The starting design is a 67-residue minibinder that lays its single strand along an exposed strand of small ribosomal subunit protein bS6 and rests its third helix on the face of the target's sheet.

Target: MRTYEFVSIFNTKEDNYAVGLKAVKELLQKHGVEISSEEDMSDRQLAYPVKKEERGHYHLFVIKAAPESLVKIDEDLKLTPSVLKYLFVKQEK

Starting design: RARELLRRAENAKTPLEAGDLAVQLFRLAGYEILIPGNADDAEDKAVTYVQVFNARADTIMSIIENQ

The predicted pose of the binder on its target:
């Protein structure tokens, strides 16, 4: 198990943040991922529009996962309509 | 040094330039970038780096400055 951080950017229209957040947490649980902490980073202006959206609702996850699970999480996130973008990083120290 | 990169990122004219500078700042803070999600080409990846960096900028700069 290793510690990773990822930020998800959700569509801000309708209930996409609430629905998307629930969907992301469910797919993390499906792959045996432990959420160490999370932070609602609020609705923000996007530096560049994404799929004609000019705002995104950001959410930070700090997780513990097996490295091989990240590939599977990435696959599921691509199929999650409320998620516009995401970025996984690992802090080396 | 890191503040020069931040200034350049803030003034960058293209997503590719801004994204490259954002990546440099992530790496100075000790992050390894793994997966820029829902991004199919270099420009789309760069956009993702910029958007996430902007939300994390205060944290990233604090890490760099406390090294």
């Amino acid at each position: 198990m290793r510690t990773y951080e990822f930020v998800s950017i959700f569509n801000t229209k309708e209930d996409n943040y609430a629905v998307g957040l629930k969907a992301v947490k469910e797919l993390l649980q499906k792959h045996g991922v432990e959420i160490s902490s999370e932070e609602d980073m609020s609705d923000r202006q996007l530096a560049y529009p994404v799929k004609k959206e000019e705002r995104g609702h950001y959410h930070l996850f700090v997780i513990k996962a097996a490295p091989e699970s990240l590939v599977k999480i990435d696959e599921d996130l691509k199929l999650t309509p409320s998620v516009l973008k995401y970025l996984f990083v690992k802090q080396e120290k | 040094r890191a503040r020069e990169l931040l200034r350049r990122a803030e003034n960058a004219k293209t997503p590719l330039e801004a994204g490259d500078l954002a990546v440099q700042l992530f790496r100075l803070a000790g992050y390894e970038i793994l997966i820029p999600g829902n991004a199919d080409d270099a420009e789309d990846k760069a956009v993702t780096y910029v958007q996430v960096f902007n939300a994390r900028a205060d944290t990233i700069m604090s890490i760099i400055e406390n090294q």

All structures and binding outcomes here are computed, and none is measured.

Binder residues Gly30 to Gly37 form a series of backbone hydrogen bonds with the target between Tyr86 and Glu92. On the binder's third helix, Val52 covers target Val7 and Leu87, Gln51 meets the loop carrying target Tyr48, and Arg56 forms a salt bridge with target Glu5. Mutations always refer to the binder.

Trial 1, p.Gly37Glu with p.Ala39Glu, comes out about level in the prediction. Neither glutamate finds a steady partner, and backbone bonds to target Tyr86 and Phe88 disappear. New contacts with target Gln91 and Leu87 may compensate. The start remains the working design.

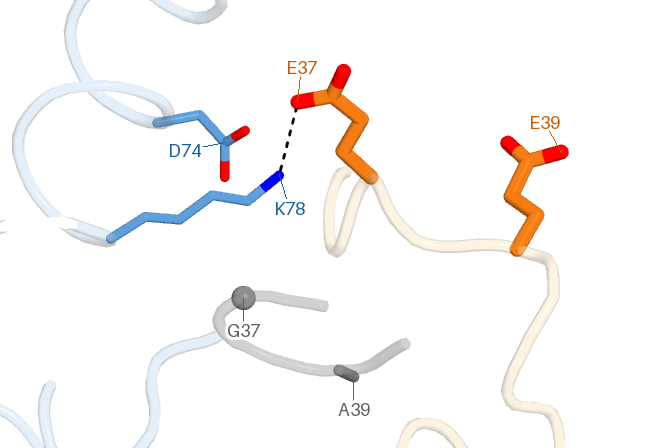
p.Gly37Glu and p.Ala39Glu near target Asp74 and Lys78, with the old binder overlaid on the new pose (old side chains gray, new orange, target blue). Only one of the repeated predictions is pictured each time, with dashes for its possible hydrogen bonds; the description keeps to bonds found in a majority of the models.

In trial 2, p.Tyr31Val and p.Leu34Trp are expected to reduce affinity sharply. Valine keeps target Val89 but loses tyrosine's hydrogen bond to Glu5 and its contact with Gln91. Tryptophan trades target Val89 and Lys90 for Pro67 and Leu70, apparently without making up the difference.

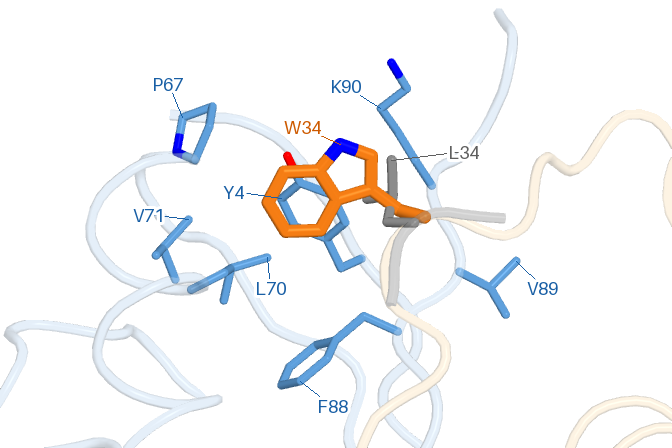
p.Leu34Trp among target Tyr4, Pro67, Leu70 and Phe88.

Trial 3 combines p.Pro36Ser and p.Ala55Tyr and falls far behind in the prediction. Tyrosine adds target Val7 and Met41, while binder Arg56 loses Val7, suggesting crowding. Serine, like proline, only grazes the target, but may leave the strand more flexible.

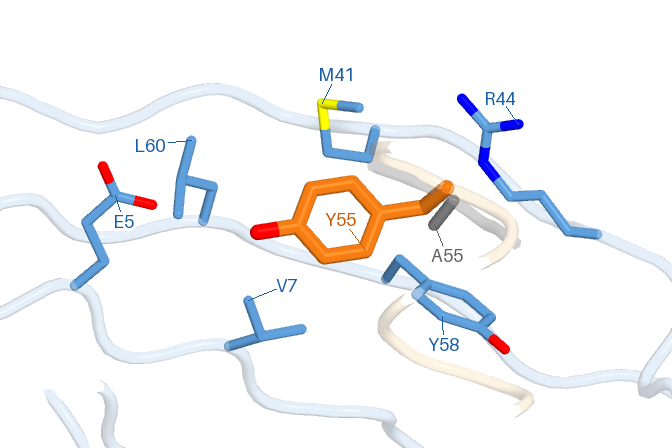
p.Ala55Tyr beside target Val7, Met41, Arg44 and Tyr58.

With p.Pro15Leu and p.Ala29Tyr, trial 4 comes out behind in the prediction. Leucine still touches target Tyr48, and tyrosine gains a hydrogen bond to target Glu5. The cost may lie elsewhere, including the lost bond between binder Gln51 and target Tyr58.

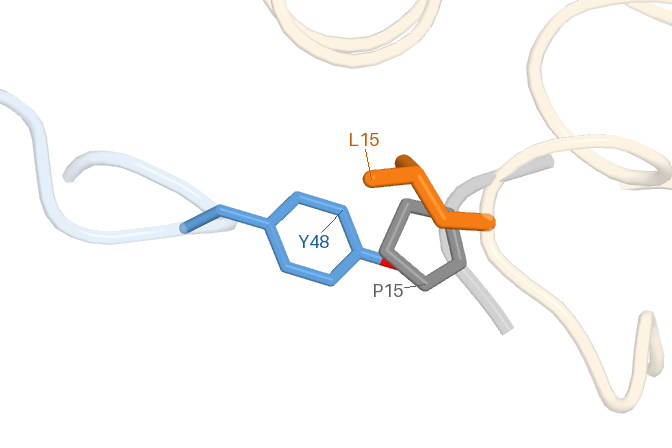
p.Pro15Leu next to target Tyr48.

Trial 5, p.Ala9Tyr with p.Gln51Asp, leaves expected affinity about unchanged. Aspartate exchanges hydrogen bonds to target Tyr48 and Tyr58 for one to the Ala47 backbone and a salt bridge with Lys85, plausibly an even polar trade. Binder position 9 has no steady contact in either form.

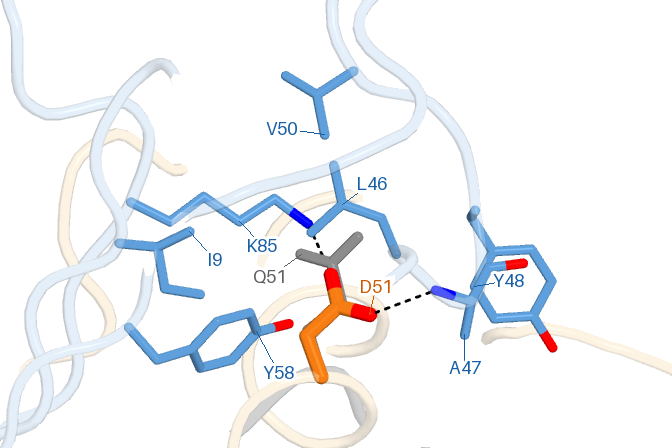
p.Gln51Asp near target Leu46, Ala47 and Lys85.

Trial 6 brings p.Leu28Ala and p.Gln51Phe, which are expected to enhance affinity. Phenylalanine gives up glutamine's hydrogen bonds but nestles among target Ile9, Leu46, Ala47, Tyr48, Val50, Tyr58 and Lys85. An aromatic ring suits this largely nonpolar pocket and is the likelier cause, since binder position 28 stays off the interface. This becomes the working design.

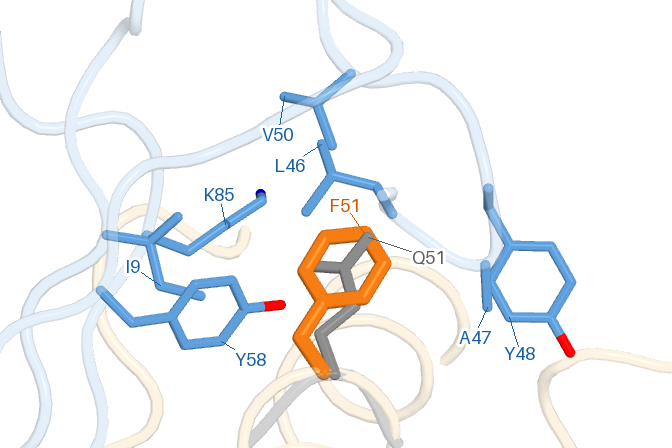
p.Gln51Phe among target Ile9, Leu46, Tyr48, Val50 and Tyr58.

In trial 7, p.Arg1Ser and p.Pro15Ile come out ahead in the prediction. Isoleucine meets target Tyr48 as proline does, binder Val50 loses that contact, and the binder's first residue has no steady partner. The contacts do not explain the gain. Both mutations are carried forward.

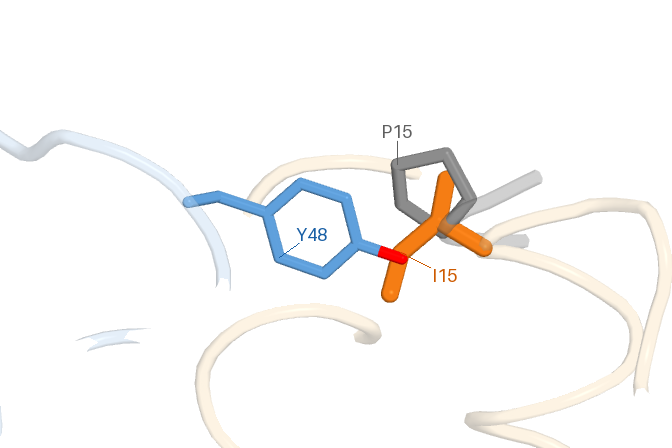
p.Pro15Ile next to target Tyr48.

Trial 8, p.Gly37Ala with p.Arg56Ala, is expected to reduce affinity greatly, and its placement on the target is uncertain. Alanine cannot reproduce arginine's salt bridge to target Glu5, and a methyl group may fit poorly where glycine pairs with target Tyr86.

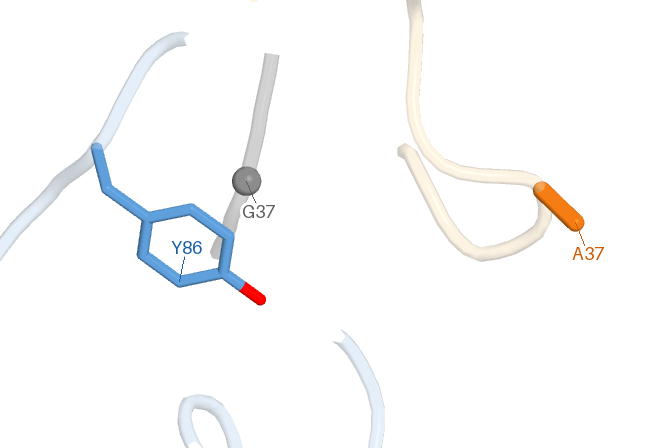
p.Gly37Ala by target Tyr86, with the variant overlaid on the earlier pose.

Trial 9 makes p.Phe51Gln and p.Arg56Met and lands behind in the prediction. Glutamine recovers its hydrogen bonds but gives up most of the ring's packing. Uncharged methionine loses the bridge to target Glu5, and binder Tyr31 loses its hydrogen bond there too.

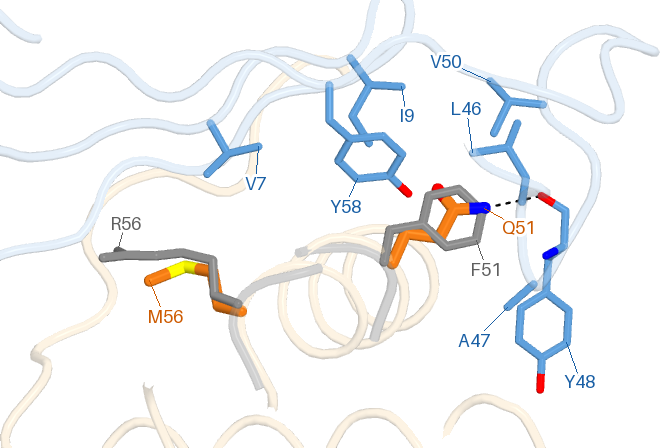
p.Phe51Gln and p.Arg56Met with target Val7, Leu46, Tyr48 and Tyr58.

For trial 10, p.Leu34Val and p.Arg56Met are expected to reduce affinity. Valine preserves leucine's contacts with target Tyr4 and Phe88 and adds Val89. Methionine again only brushes target Glu5 and Val7, making the missing arginine the likelier cause.

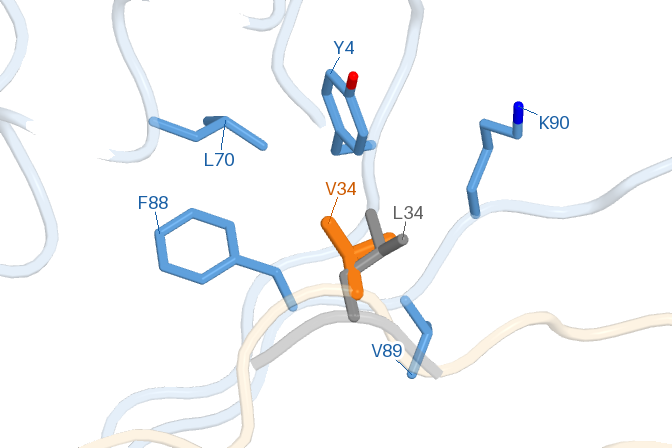
p.Leu34Val beside target Tyr4, Phe88 and Val89.

Trial 11, p.Phe26Tyr with p.Glu32Asp, comes out behind in the prediction. Tyrosine keeps target Val89 but loses Leu87, perhaps because its hydroxyl suits that nonpolar patch poorly. Aspartate retains the backbone bond to target Lys90 and now presses against the similarly charged Glu92.

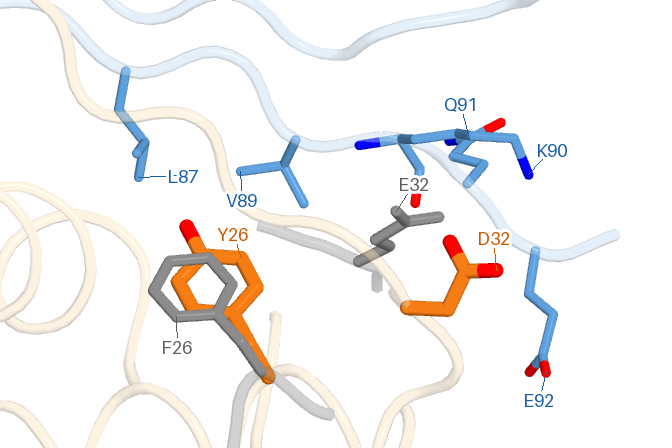
p.Glu32Asp and p.Phe26Tyr along target Leu87, Val89, Lys90 and Glu92.

In trial 12, p.Ile33Arg and p.Ala55Leu put the design far behind in the prediction. Where isoleucine hardly meets the target, arginine makes a backbone bond to Lys90, while binder Leu34 loses its own to target Phe88. This suggests shifted strand pairing. The new leucine reaches target Val7 and Met41, as tyrosine does in trial 3.

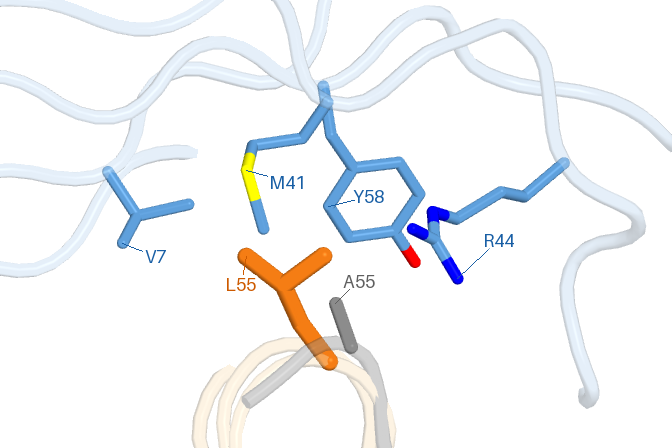
p.Ala55Leu beside target Val7, Met41, Arg44 and Tyr58.

Trial 13 pairs p.Ile33Trp with p.Asn38Val, and expected affinity drops steeply. No reliable pose emerges. Valine lacks the amide through which asparagine bonds to the backbone of target Val83 and Leu84, although tryptophan may also contribute.

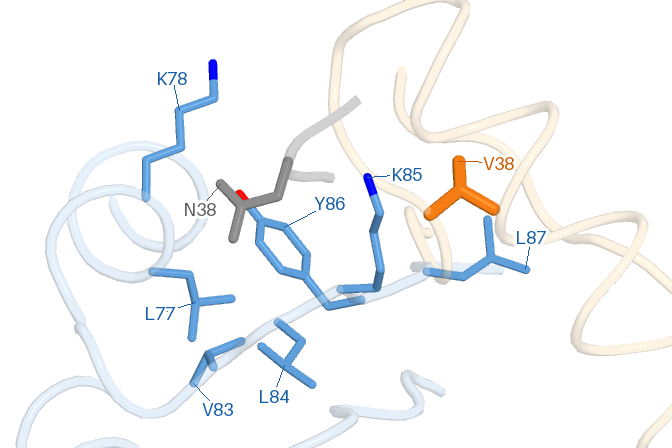
p.Asn38Val near target Val83, Leu84 and Lys85, with the variant overlaid on the earlier pose.

With p.Ile33Trp and p.Ile63Thr, trial 14 comes out far behind in the prediction. Tryptophan takes up target Tyr4 and Lys90, while binder Leu34 lets go of Tyr4 and Phe88. The resemblance to trial 12 points to a disturbed strand, as binder position 63 has little contact to lose.

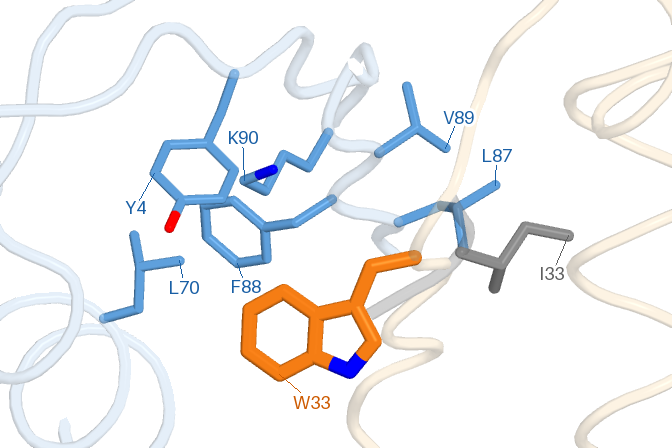
p.Ile33Trp beside target Tyr4, Phe88 and Lys90.

Trial 15, p.Thr48Ile with p.Val50Ile, is expected to enhance affinity. Binder Ile48 settles against target Lys85 and Leu87, which threonine only skims, and binder Ile50 reaches target Tyr48. The added nonpolar contact seems to outweigh a lost salt bridge between binder Asp44 and target Lys85. Both mutations enter the working design.

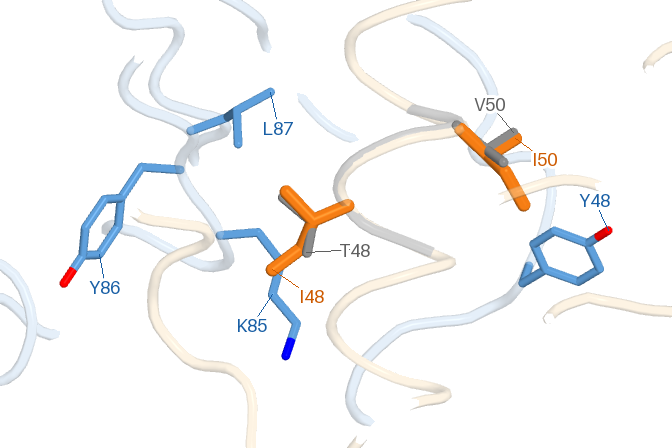
p.Thr48Ile and p.Val50Ile with target Tyr48, Lys85 and Leu87.

In trial 16, p.Ile35Met and p.Ala55Trp fall far behind in the prediction, with no dependable pose. Tryptophan may be too large for alanine's place against target Arg44 and Tyr58, and flexible methionine may fit target Leu70 and Phe88 less well than isoleucine.

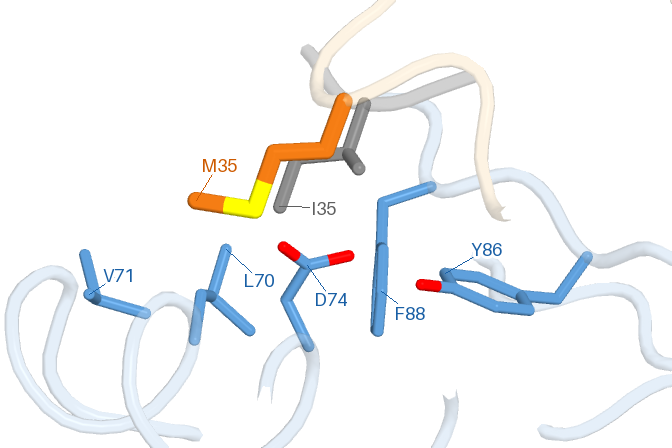
p.Ile35Met near target Leu70, Asp74 and Phe88.

Trial 17 introduces p.Pro36Trp and p.Phe51Val, which are expected to reduce affinity severely. The pose is too uncertain to read. Valine probably underfills the pocket by target Leu46 and Tyr58, and replacing proline removes a backbone constraint.

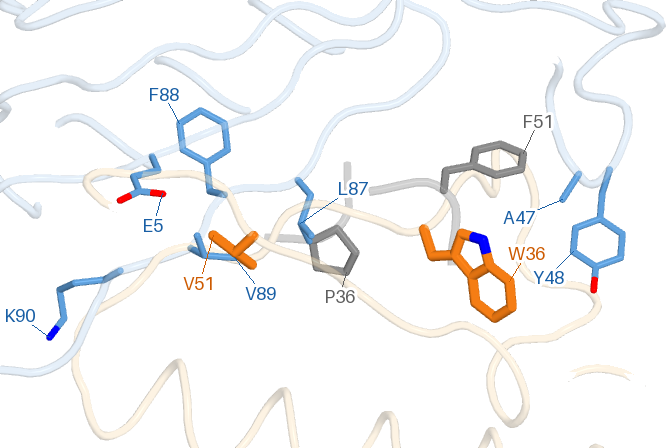
p.Phe51Val and p.Pro36Trp with target Ala47, Tyr48 and Leu87, the variant overlaid on the earlier pose.

Trial 18, p.Ile35Leu with p.Arg56Lys, comes out far behind in the prediction. Leucine keeps isoleucine's partners, and lysine keeps the bridge to target Glu5 but loses Leu60. Binder Phe26 and Leu34 lose target Leu87 and Val89, respectively. These modest changes do not fully explain so large a drop.

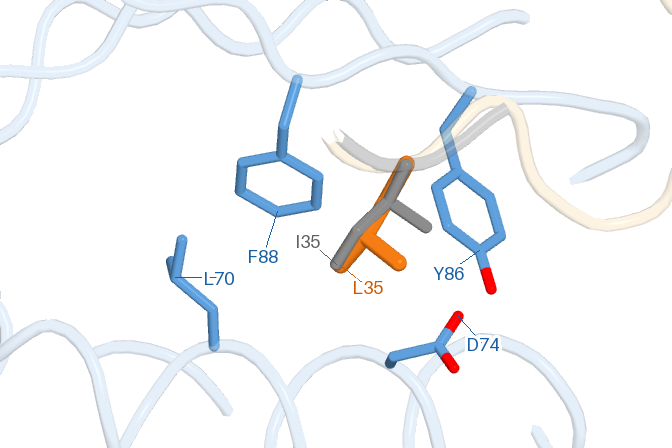
p.Ile35Leu near target Leu70, Asp74 and Phe88.

In trial 19, p.Ile15Val and p.Pro36Arg are expected to reduce affinity greatly, and the binder cannot be placed reliably. Valine offers target Tyr48 less surface. Proline makes only glancing contact with target Tyr86 and Leu87, so any contribution it makes probably comes from shaping the strand.

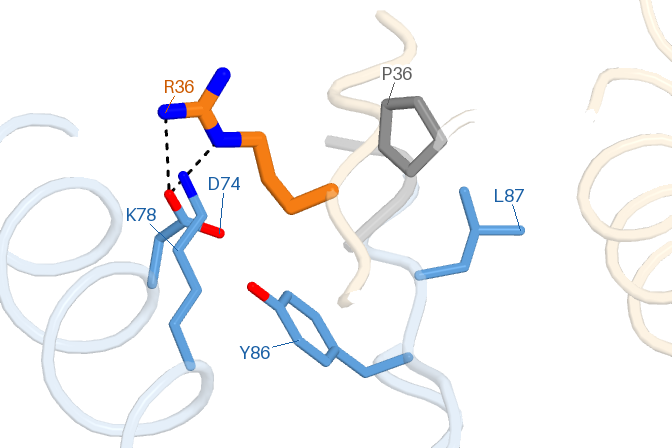
p.Pro36Arg near target Asp74, Lys78, Tyr86 and Leu87.

The best design is the one from trial 15, which comes out far ahead of the start in the prediction and has a confidently modelled interface. It carries p.Arg1Ser, p.Pro15Ile, p.Leu28Ala, p.Thr48Ile, p.Val50Ile and p.Gln51Phe.

Final design: SARELLRRAENAKTILEAGDLAVQLFRAAGYEILIPGNADDAEDKAVIYIFVFNARADTIMSIIENQ

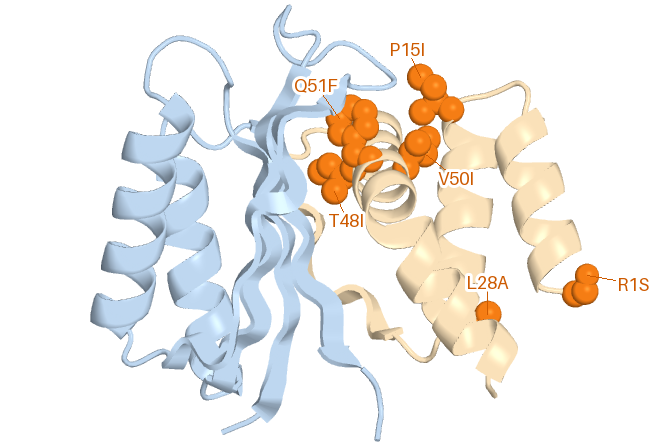
The final complex, with the target pale blue, the binder pale orange and side chains that differ from the start as orange spheres.

The predictions favor a binder that pairs its backbone with the target from Tyr86 to Glu92 and covers the adjoining surface with nonpolar side chains. Because mutations come in pairs, preferences at single positions remain inferences. Along the binder's strand and following loop, the favored set is Tyr31 for packing and a hydrogen bond to target Glu5, aliphatic Leu34 and Ile35 around target Phe88, a small Gly37, and the amide of Asn38.

On the binder's helices, the predictions favor aromatic Phe51 in the pocket by target Leu46 and Tyr58, Phe26, Ile48 and Val52 over target Leu87, and Ile15 and Ile50 against target Tyr48. Binder Arg56 supplies both a charge for target Glu5 and packing against Leu60. They disfavor designs that enlarge binder Ala55, replace Arg56, or disturb Ile33 or Pro36, two residues that scarcely touch the target yet appear to hold the strand in position.